A binder for this site, on an FAD-dependent oxidoreductase from Bacillales, had to reconcile two kinds of chemistry. Nonpolar side chains lay beside charged groups and polar backbone, across a surface built from helices, strands and loops. Covering a nonpolar patch is generally favorable, but covering a polar group costs it its water unless the binder supplies a partner. Every structure and binding effect described here was computed, and none was measured.

Target sequence: MKLKMNGPLGGGAGYLQNNSPSLLIAGGIGITPFRSIITQLKTEEIGQNNLHLLYLDSNKAFIFKDELDGIAENTSISVTYLDSRDELHQEIDKFTNVYKNGSKYYIAGPKPMVDTISISLTNNNISKQNIKKDAFFGN

Starting binder, a 63-residue helical miniprotein: MLTEDDVQYLLYSGDPDAIAIAKRLKRKIRETGDLKEAWDSLSDDEQRRLTEAMERFKRRFFQ

Folding the sequences together gives this model.
Amino acid sequence: MKLKMNGPLGGGAGYLQNNSPSLLIAGGIGITPFRSIITQLKTEEIGQNNLHLLYLDSNKAFIFKDELDGIAENTSISVTYLDSRDELHQEIDKFTNVYKNGSKYYIAGPKPMVDTISISLTNNNISKQNIKKDAFFGN
Amino acid sequence: MLTEDDVQYLLYSGDPDAIAIAKRLKRKIRETGDLKEAWDSLSDDEQRRLTEAMERFKRRFFQ
């Protein structure tokens, strides 16, 4: 049995080089690739990005919280910690209301979560070309 | 006075000055548990800058 991280996020910081807003949506161990990208942006001193992370953890463990808070402290990057799917969908709705198809949307997490969020984005009229997925299969 | 939803919208706004003040306000809301107390702890200038930033944000995105 194995977990894989497949999809368009394999390019690292390259997909984050424009100044357009980006929403990163993480569930479970799906935080790991986003933590890596955010750390790389800070380390490379890449210019200010309109980058926003929604981190869902229904167990409230929020691994990496102290590190993510430290990175966000002196940047325009926002990190929002959520412990319910209802709160997550409320924040997604707020963000899509503002930026619509002017933003990229990146989802990393268990496949059922990625699928549910992808449907929600499509129902908010977000084009599939602006939705990037990194789904993993649990057992 | 701004609501907690207004504060979150400003965090998404891409306006660095508004974001910095909004992050301080959000932290104070967590620490005090009371939006009005947190808001009142900001200087008059910070309150004005956030109010004006929210007005610009609403005009740009919700008008």

In the starting model, binder helix 1 reached from the target's strand residues His52 and Thr80 to its helical stretch between Glu91 and Tyr99. Binder helix 2 lay near the target loop around Ser76, and helix 4 met target Val98 and Tyr99. Each variant was compared with the working design, meaning the best one so far.

## Variant 1: D5N + Q8N

Introduced into the starting binder, D5N + Q8N produced a large predicted loss in binding. In binder helix 1, Asp5 had formed a salt bridge with target Lys94, and Gln8 a hydrogen bond with target Thr80. Asparagine removed the charge at one position and shortened the reach at the other. The variant could not be placed reliably on the target, and either edit may have been responsible.

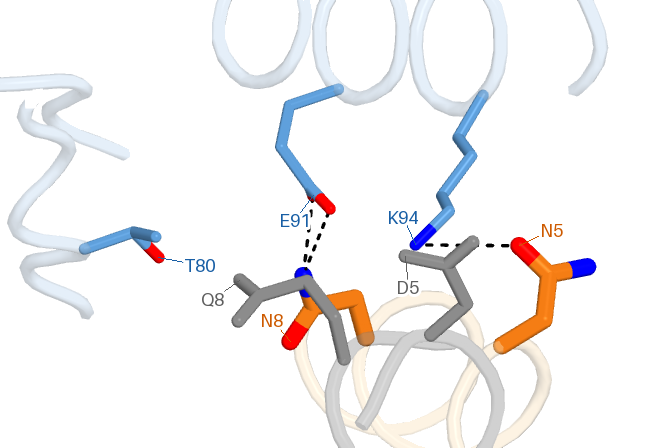
D5N + Q8N near target Thr80, Glu91 and Lys94, with old side chains in gray, new ones in orange and target residues in blue. Dashes in these pictures mark polar contacts in a single prediction; only those that persist from model to model count as bonds in the text.

## Variant 2: S13P

Taken on its own, S13P appeared to disfavor predicted binding strongly, leaving no dependable binding geometry. Binder Ser13, late in helix 1, had hydrogen-bonded through its backbone to target Tyr99. Proline lacks an amide hydrogen and restricts the backbone, so it may have distorted this end of the helix.

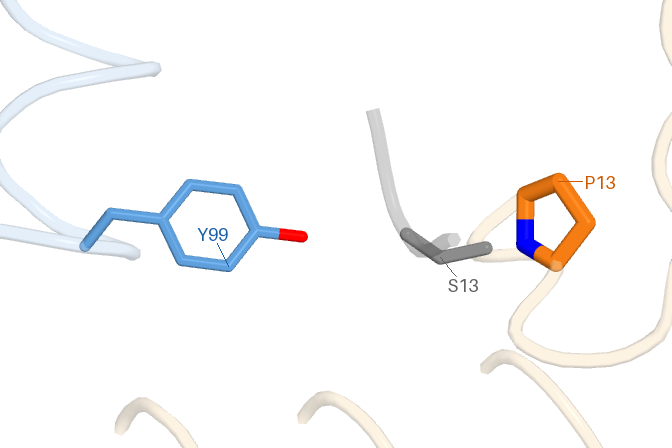
S13P laid onto the earlier design's pose, beside target Tyr99.

## Variant 3: Y12W + K26R

Following Y12W + K26R, the binder was predicted to bind more tightly. Binder Tyr12 had rested against target His52 and Phe95 and hydrogen-bonded to Glu91. Tryptophan gave up that bond but added contact with target Lys94, keeping the backbone bond to Tyr99. In binder helix 2, Lys26 had only grazed target Thr80, whereas arginine hydrogen-bonded to the backbone of Val79.

The binder shifted, and its Ser13 lost the bond to target Tyr99. The broader ring and the longer-reaching charge could each have helped. Both edits entered the working design.

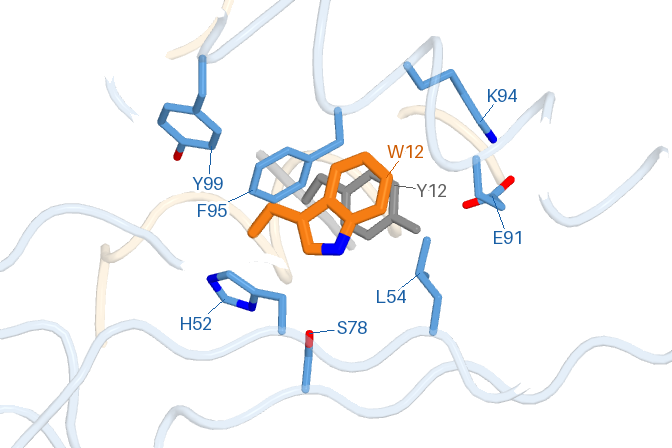
Y12W among target His52, Glu91, Lys94, Phe95 and Tyr99.

## Variant 4: G14L

The binder was changed by G14L, and the predicted result was impaired binding. Gly14, in the loop after binder helix 1, had no lasting contact with the target. Leucine reached target Asn50, but the binder moved as well. In this setting, the added contact apparently did not repay the rearrangement.

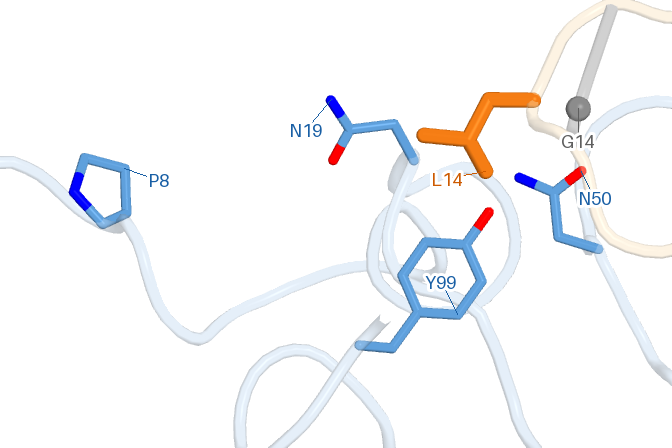
G14L with target Pro8, Asn19, Asn50 and Tyr99.

## Variant 5: L11V + F61H

Introduced into the working design, L11V + F61H produced a predicted gain in binding. Binder Val11, like the leucine before it, only brushed target His52 and Ser78. In helix 4, His61 lay against target Val98 and Tyr99, as phenylalanine had.

The differences arose elsewhere. The backbone bond from binder Trp12 switched from target Tyr99 to His52, and binder Lys23 gained contact with target Ser78. The smaller side chains may have let the binder settle differently, though neither edit could be credited alone. Both were carried forward.

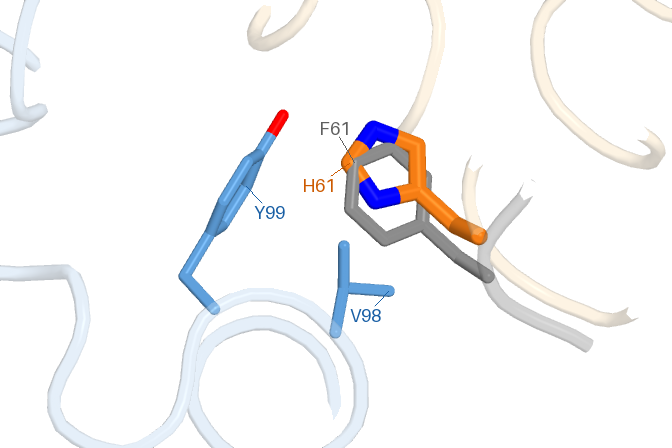
F61H beside target Val98 and Tyr99.

## Variant 6: D5E + Y9L

Taken as a pair, D5E + Y9L appeared to disfavor binding in the model. Binder Glu5 still touched target Lys94 but lost the salt bridge that aspartate had made, despite carrying the same charge. Binder Tyr9 had covered target Lys94 and Val98, which leucine hardly reached. Binder Trp12 gained contact with target Glu91 and regained its backbone bond to Tyr99, but this apparently did not compensate.

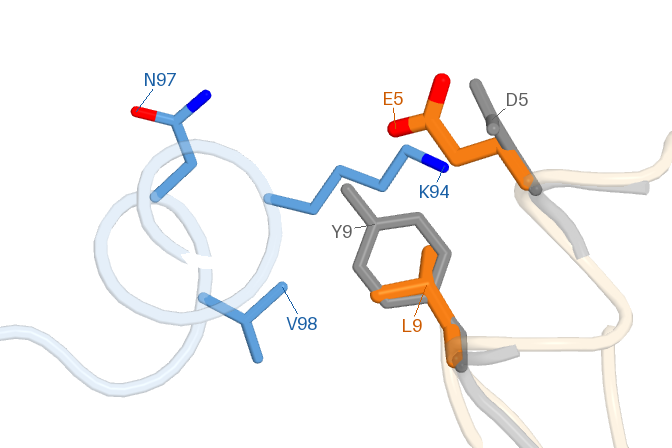
D5E + Y9L facing target Lys94, Asn97 and Val98.

## Variant 7: K23E + R26A

Following K23E + R26A, the binder was expected to bind far less tightly, and no credible complex emerged. Binder Lys23 had hydrogen-bonded to the backbone of target Ala72, Thr75 and Ile77, while binder Arg26 had bonded to the Val79 backbone and to Thr80. Backbone carbonyl oxygens need donors, which neither a glutamate nor an alanine side chain provides. Glutamate may also have been repelled by those oxygens.

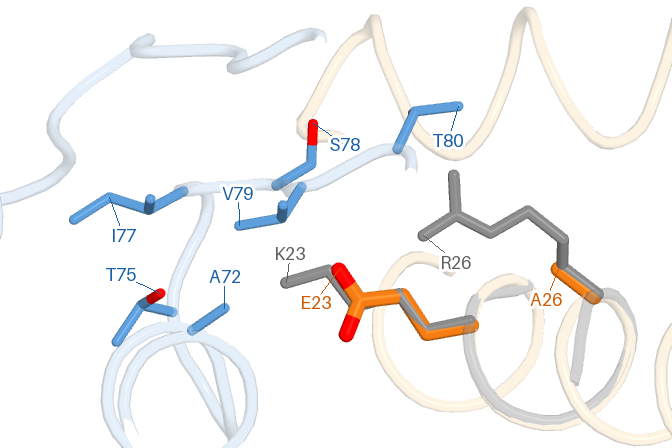
K23E + R26A laid onto the earlier design's pose, near target Ala72, Thr75, Ile77, Val79 and Thr80.

## Variant 8: W12Y + I19Y

The binder was changed by W12Y + I19Y, and severe impairment of binding was predicted. Binder Tyr12 kept the packing of tryptophan and bonded to target Glu91, while its backbone bond moved from His52 to Tyr99. In helix 2, Tyr19 retained isoleucine's contact with target Ser76 and added a bond to its backbone. Binder Ser13 also bonded to target Tyr99 again.

However, binder Lys23, His61 and Phe62 lost their packing against target Ser78, Tyr99 and Val98, respectively. The added hydrogen bonds seemed to come at the expense of overall fit.

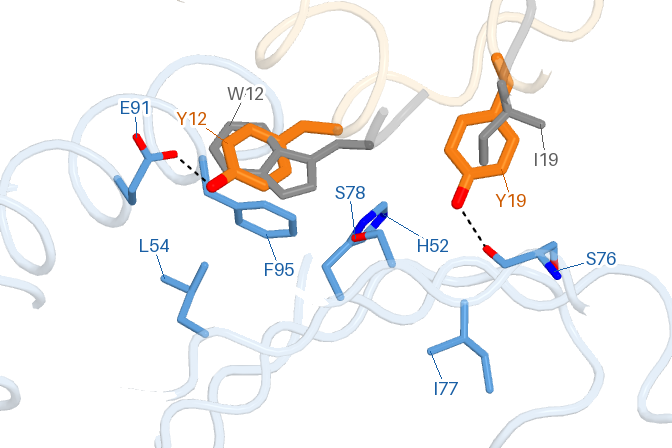
W12Y + I19Y with target His52, Ser76, Glu91 and Phe95.

## Variant 9: G14L

Introduced into a working design that now carried Val11 and His61, G14L produced a predicted gain in binding. Where glycine had offered no stable contact, binder Leu14 nestled against target Gly47, Asn50 and Ser76, this time without displacing the binder. The same edit had been unfavorable in variant 4, so the intervening changes had probably positioned the loop to use a larger side chain. Leu14 joined the working design.

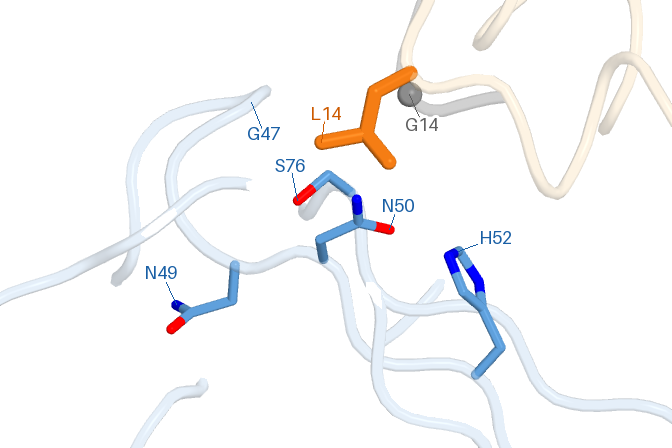
G14L beside target Gly47, Asn49, Asn50, His52 and Ser76.

## Variant 10: W12R

Taken on its own, W12R appeared highly unfavorable for predicted binding, and the binder's placement became uncertain. Binder Trp12 had lain against target His52, Lys94 and Phe95. Arginine replaced a broad, rigid ring with a flexible, positively charged chain, probably a poor match for aromatic neighbors and a nearby lysine.

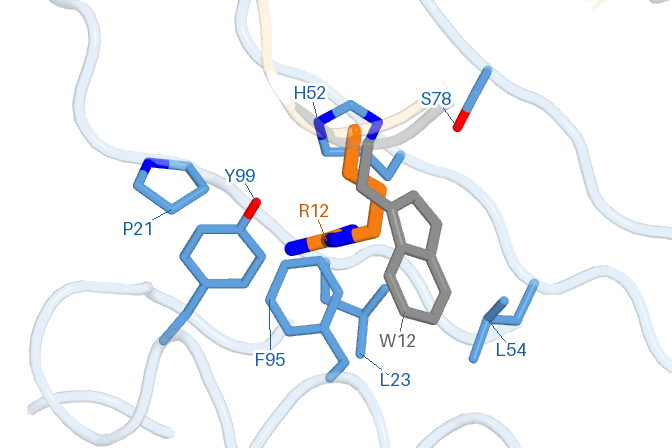
W12R laid onto the earlier design's pose, near target His52, Leu54, Phe95 and Tyr99.

## Variant 11: I19N

Following I19N, the binder was predicted to bind about as tightly as the working design. Binder Asn19 kept isoleucine's contact with target Ser76 and added a hydrogen bond to its backbone. Binder Trp12 and Leu14 gained contact with target Glu91 and Pro21, respectively, but target Lys94 lost its packing with binder Asp5 and a backbone bond with binder Tyr9. These changes seemed to cancel, and Ile19 was retained.

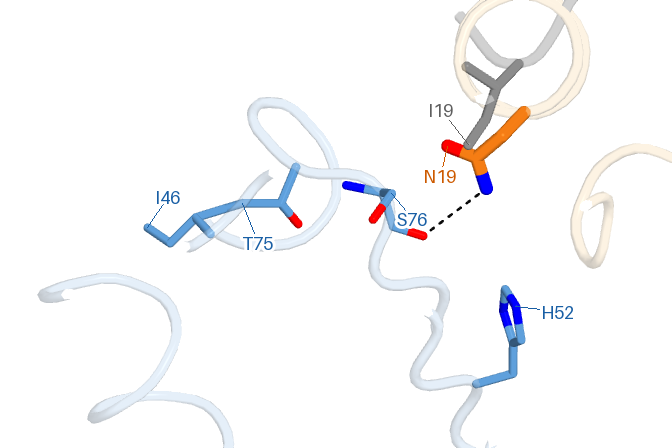
I19N near target Ile46, His52, Thr75 and Ser76.

## Variant 12: W12Y + H61F

The binder was changed by W12Y + H61F, and the computed effect was a sharp impairment of binding. Binder Phe61 touched target Val98 just as histidine had. Binder Tyr12 bonded to target Glu91 but lost contact with Lys94, and its backbone bond moved from His52 to Tyr99. Binder Tyr9 also lost its bond to the target Lys94 backbone, and binder Ile19 left target Ser76. The contacts cast more suspicion on position 12, but this pair could not separate the edits.

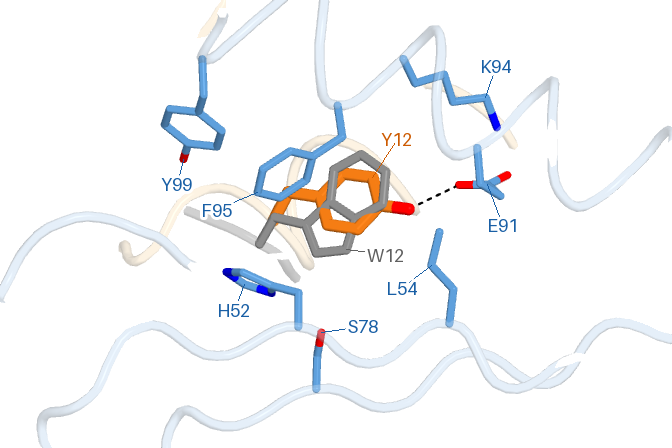
W12Y among target His52, Glu91, Lys94, Phe95 and Tyr99.

## Variant 13: F57M + F62L

Introduced into the working design, F57M + F62L produced a large loss in modelled binding. Both new side chains in binder helix 4 still touched target Val98, as the phenylalanines had. Binder Gln8 gained a bond to target Glu91, while binder Tyr9 lost its bond to the target Lys94 backbone. These small changes did not explain so large a loss. The rings may have covered Val98 better or supported the binder's own fold.

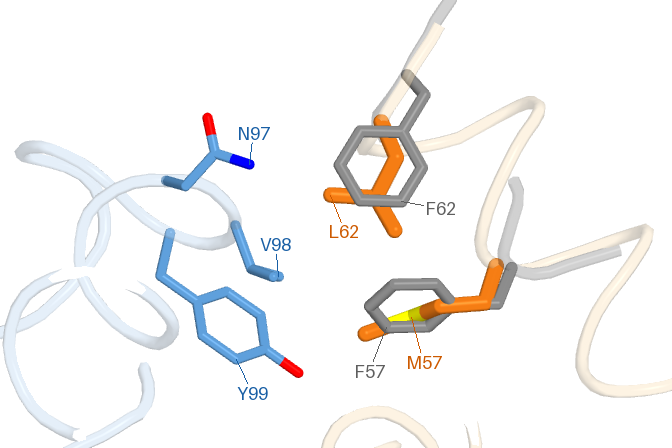
F57M + F62L beside target Asn97, Val98 and Tyr99.

## Variant 14: W12Y

Taken on its own, W12Y appeared to weaken predicted binding greatly. Binder Tyr12 still contacted target His52, Lys94 and Phe95, bonded to Glu91, and moved its backbone bond from His52 to Tyr99. Binder Tyr9 traded its bond to the target Lys94 backbone for one to Asn97, and binder Arg27 formed a salt bridge with target Glu73. Meanwhile, binder Ile19 and Phe62 lost contact with target Ser76 and Val98, respectively.

This variant isolated the preference for tryptophan, whose larger ring probably seated the whole binder better. It also suggested that W12Y could account for much of the loss in variants 8 and 12.

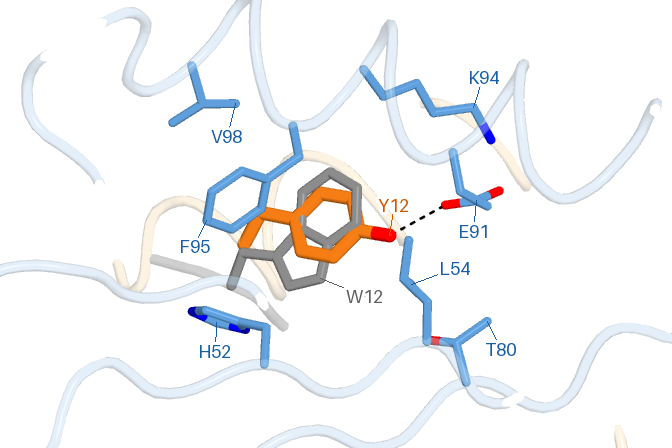
W12Y with target His52, Leu54, Glu91, Lys94 and Phe95.

## Variant 15: K23A

Following K23A, the binder was expected to bind much less tightly. Binder Lys23 had bonded to the backbone of target Ala72, Thr75 and Ile77 and rested against Ser78, whereas alanine made no persistent contact. Binder Tyr9 again lost its bond to the target Lys94 backbone, and binder Ile19 came away from target Ser76. The lysine therefore seemed to be an anchor, consistent with variant 7.

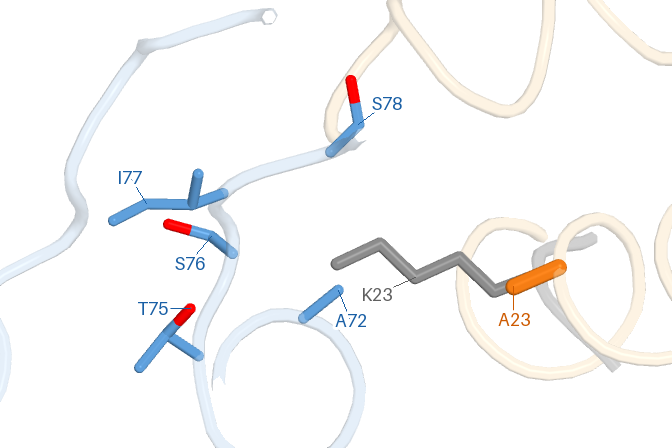
K23A facing target Ala72, Thr75, Ser76, Ile77 and Ser78.

## Variant 16: Q8E + R26K

The binder was changed by Q8E + R26K, and binding was predicted to suffer heavily, with no trustworthy bound arrangement. Binder Gln8 and Arg26 had both hydrogen-bonded to target Thr80, and Arg26 also to the Val79 backbone. Glutamate removed a donor and put negative charge near target Glu91, while lysine offered less reach than arginine. The starting binder had docked with Lys26, which hinted at Q8E as the greater problem, though it was not tested alone.

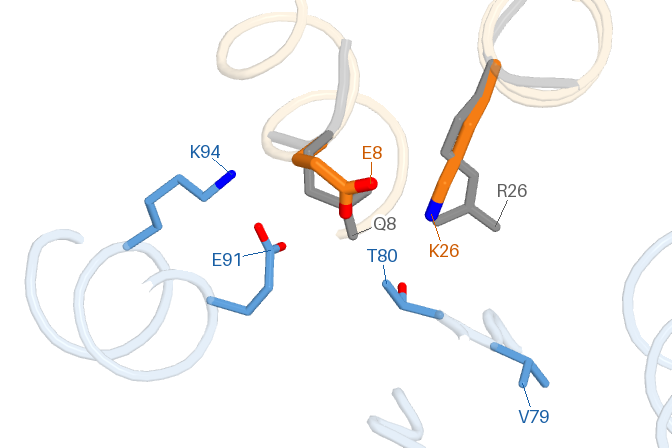
Q8E + R26K laid onto the earlier design's pose, near target Val79, Thr80, Glu91 and Lys94.

## Variant 17: Q8W + W12R

Introduced into the working design, Q8W + W12R produced a steep predicted loss in binding, and no convincing placement was found. The edits replaced binder Gln8, the partner of target Thr80, and removed the Trp12 ring from target His52, Lys94 and Phe95. W12R alone had been similarly damaging, so the result showed only that tryptophan at position 8 did not rescue it.

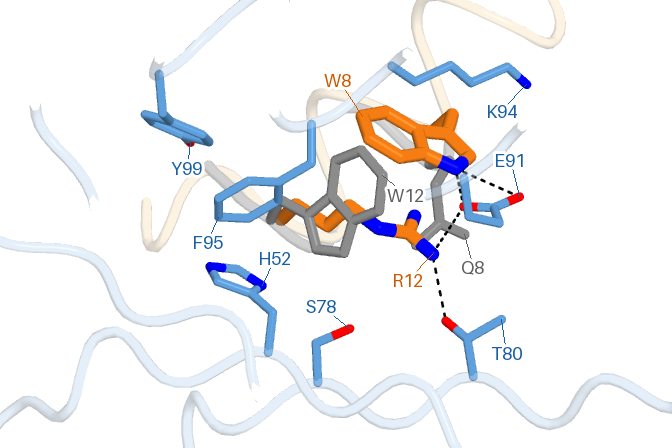
Q8W + W12R with target His52, Thr80, Glu91, Lys94 and Phe95.

## What the predictions favored

The best design overall was variant 9, carrying L11V + Y12W + G14L + K26R + F61H. Its interface was modelled with confidence, and its predicted binding was far better than that of the starting binder.

Final sequence: MLTEDDVQYLVWSLDPDAIAIAKRLRRKIRETGDLKEAWDSLSDDEQRRLTEAMERFKRRHFQ

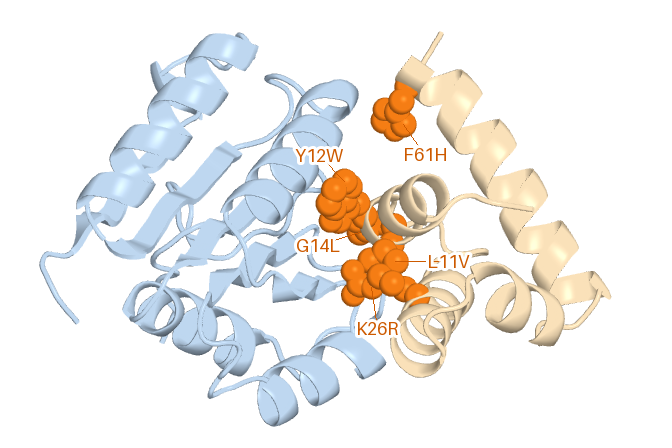
The whole final complex, with the target in pale blue, the binder in pale orange and side chains that differ from the start as orange spheres.

The clearest preferences were for binder Trp12, a large aromatic against target His52, Lys94 and Phe95, and for binder Lys23, a long, positively charged donor to the target backbone at Ala72, Thr75 and Ile77. Binder Leu14 added useful packing at target Gly47, Asn50 and Ser76, but only with Val11 and His61 in place. Position 19 tolerated either isoleucine or asparagine.

Paired edits gave less certain support to the other binder positions. They favored the donors Gln8 and Arg26 near target Val79 and Thr80, the short acidic Asp5 beside target Lys94, and the rings of Tyr9, Phe57 and Phe62 around target Val98.

The predictions argued against proline at binder position 13, tyrosine or arginine at 12, and removing the lysine at 23. They also discouraged adding hydrogen bonds at the expense of packing elsewhere on this target.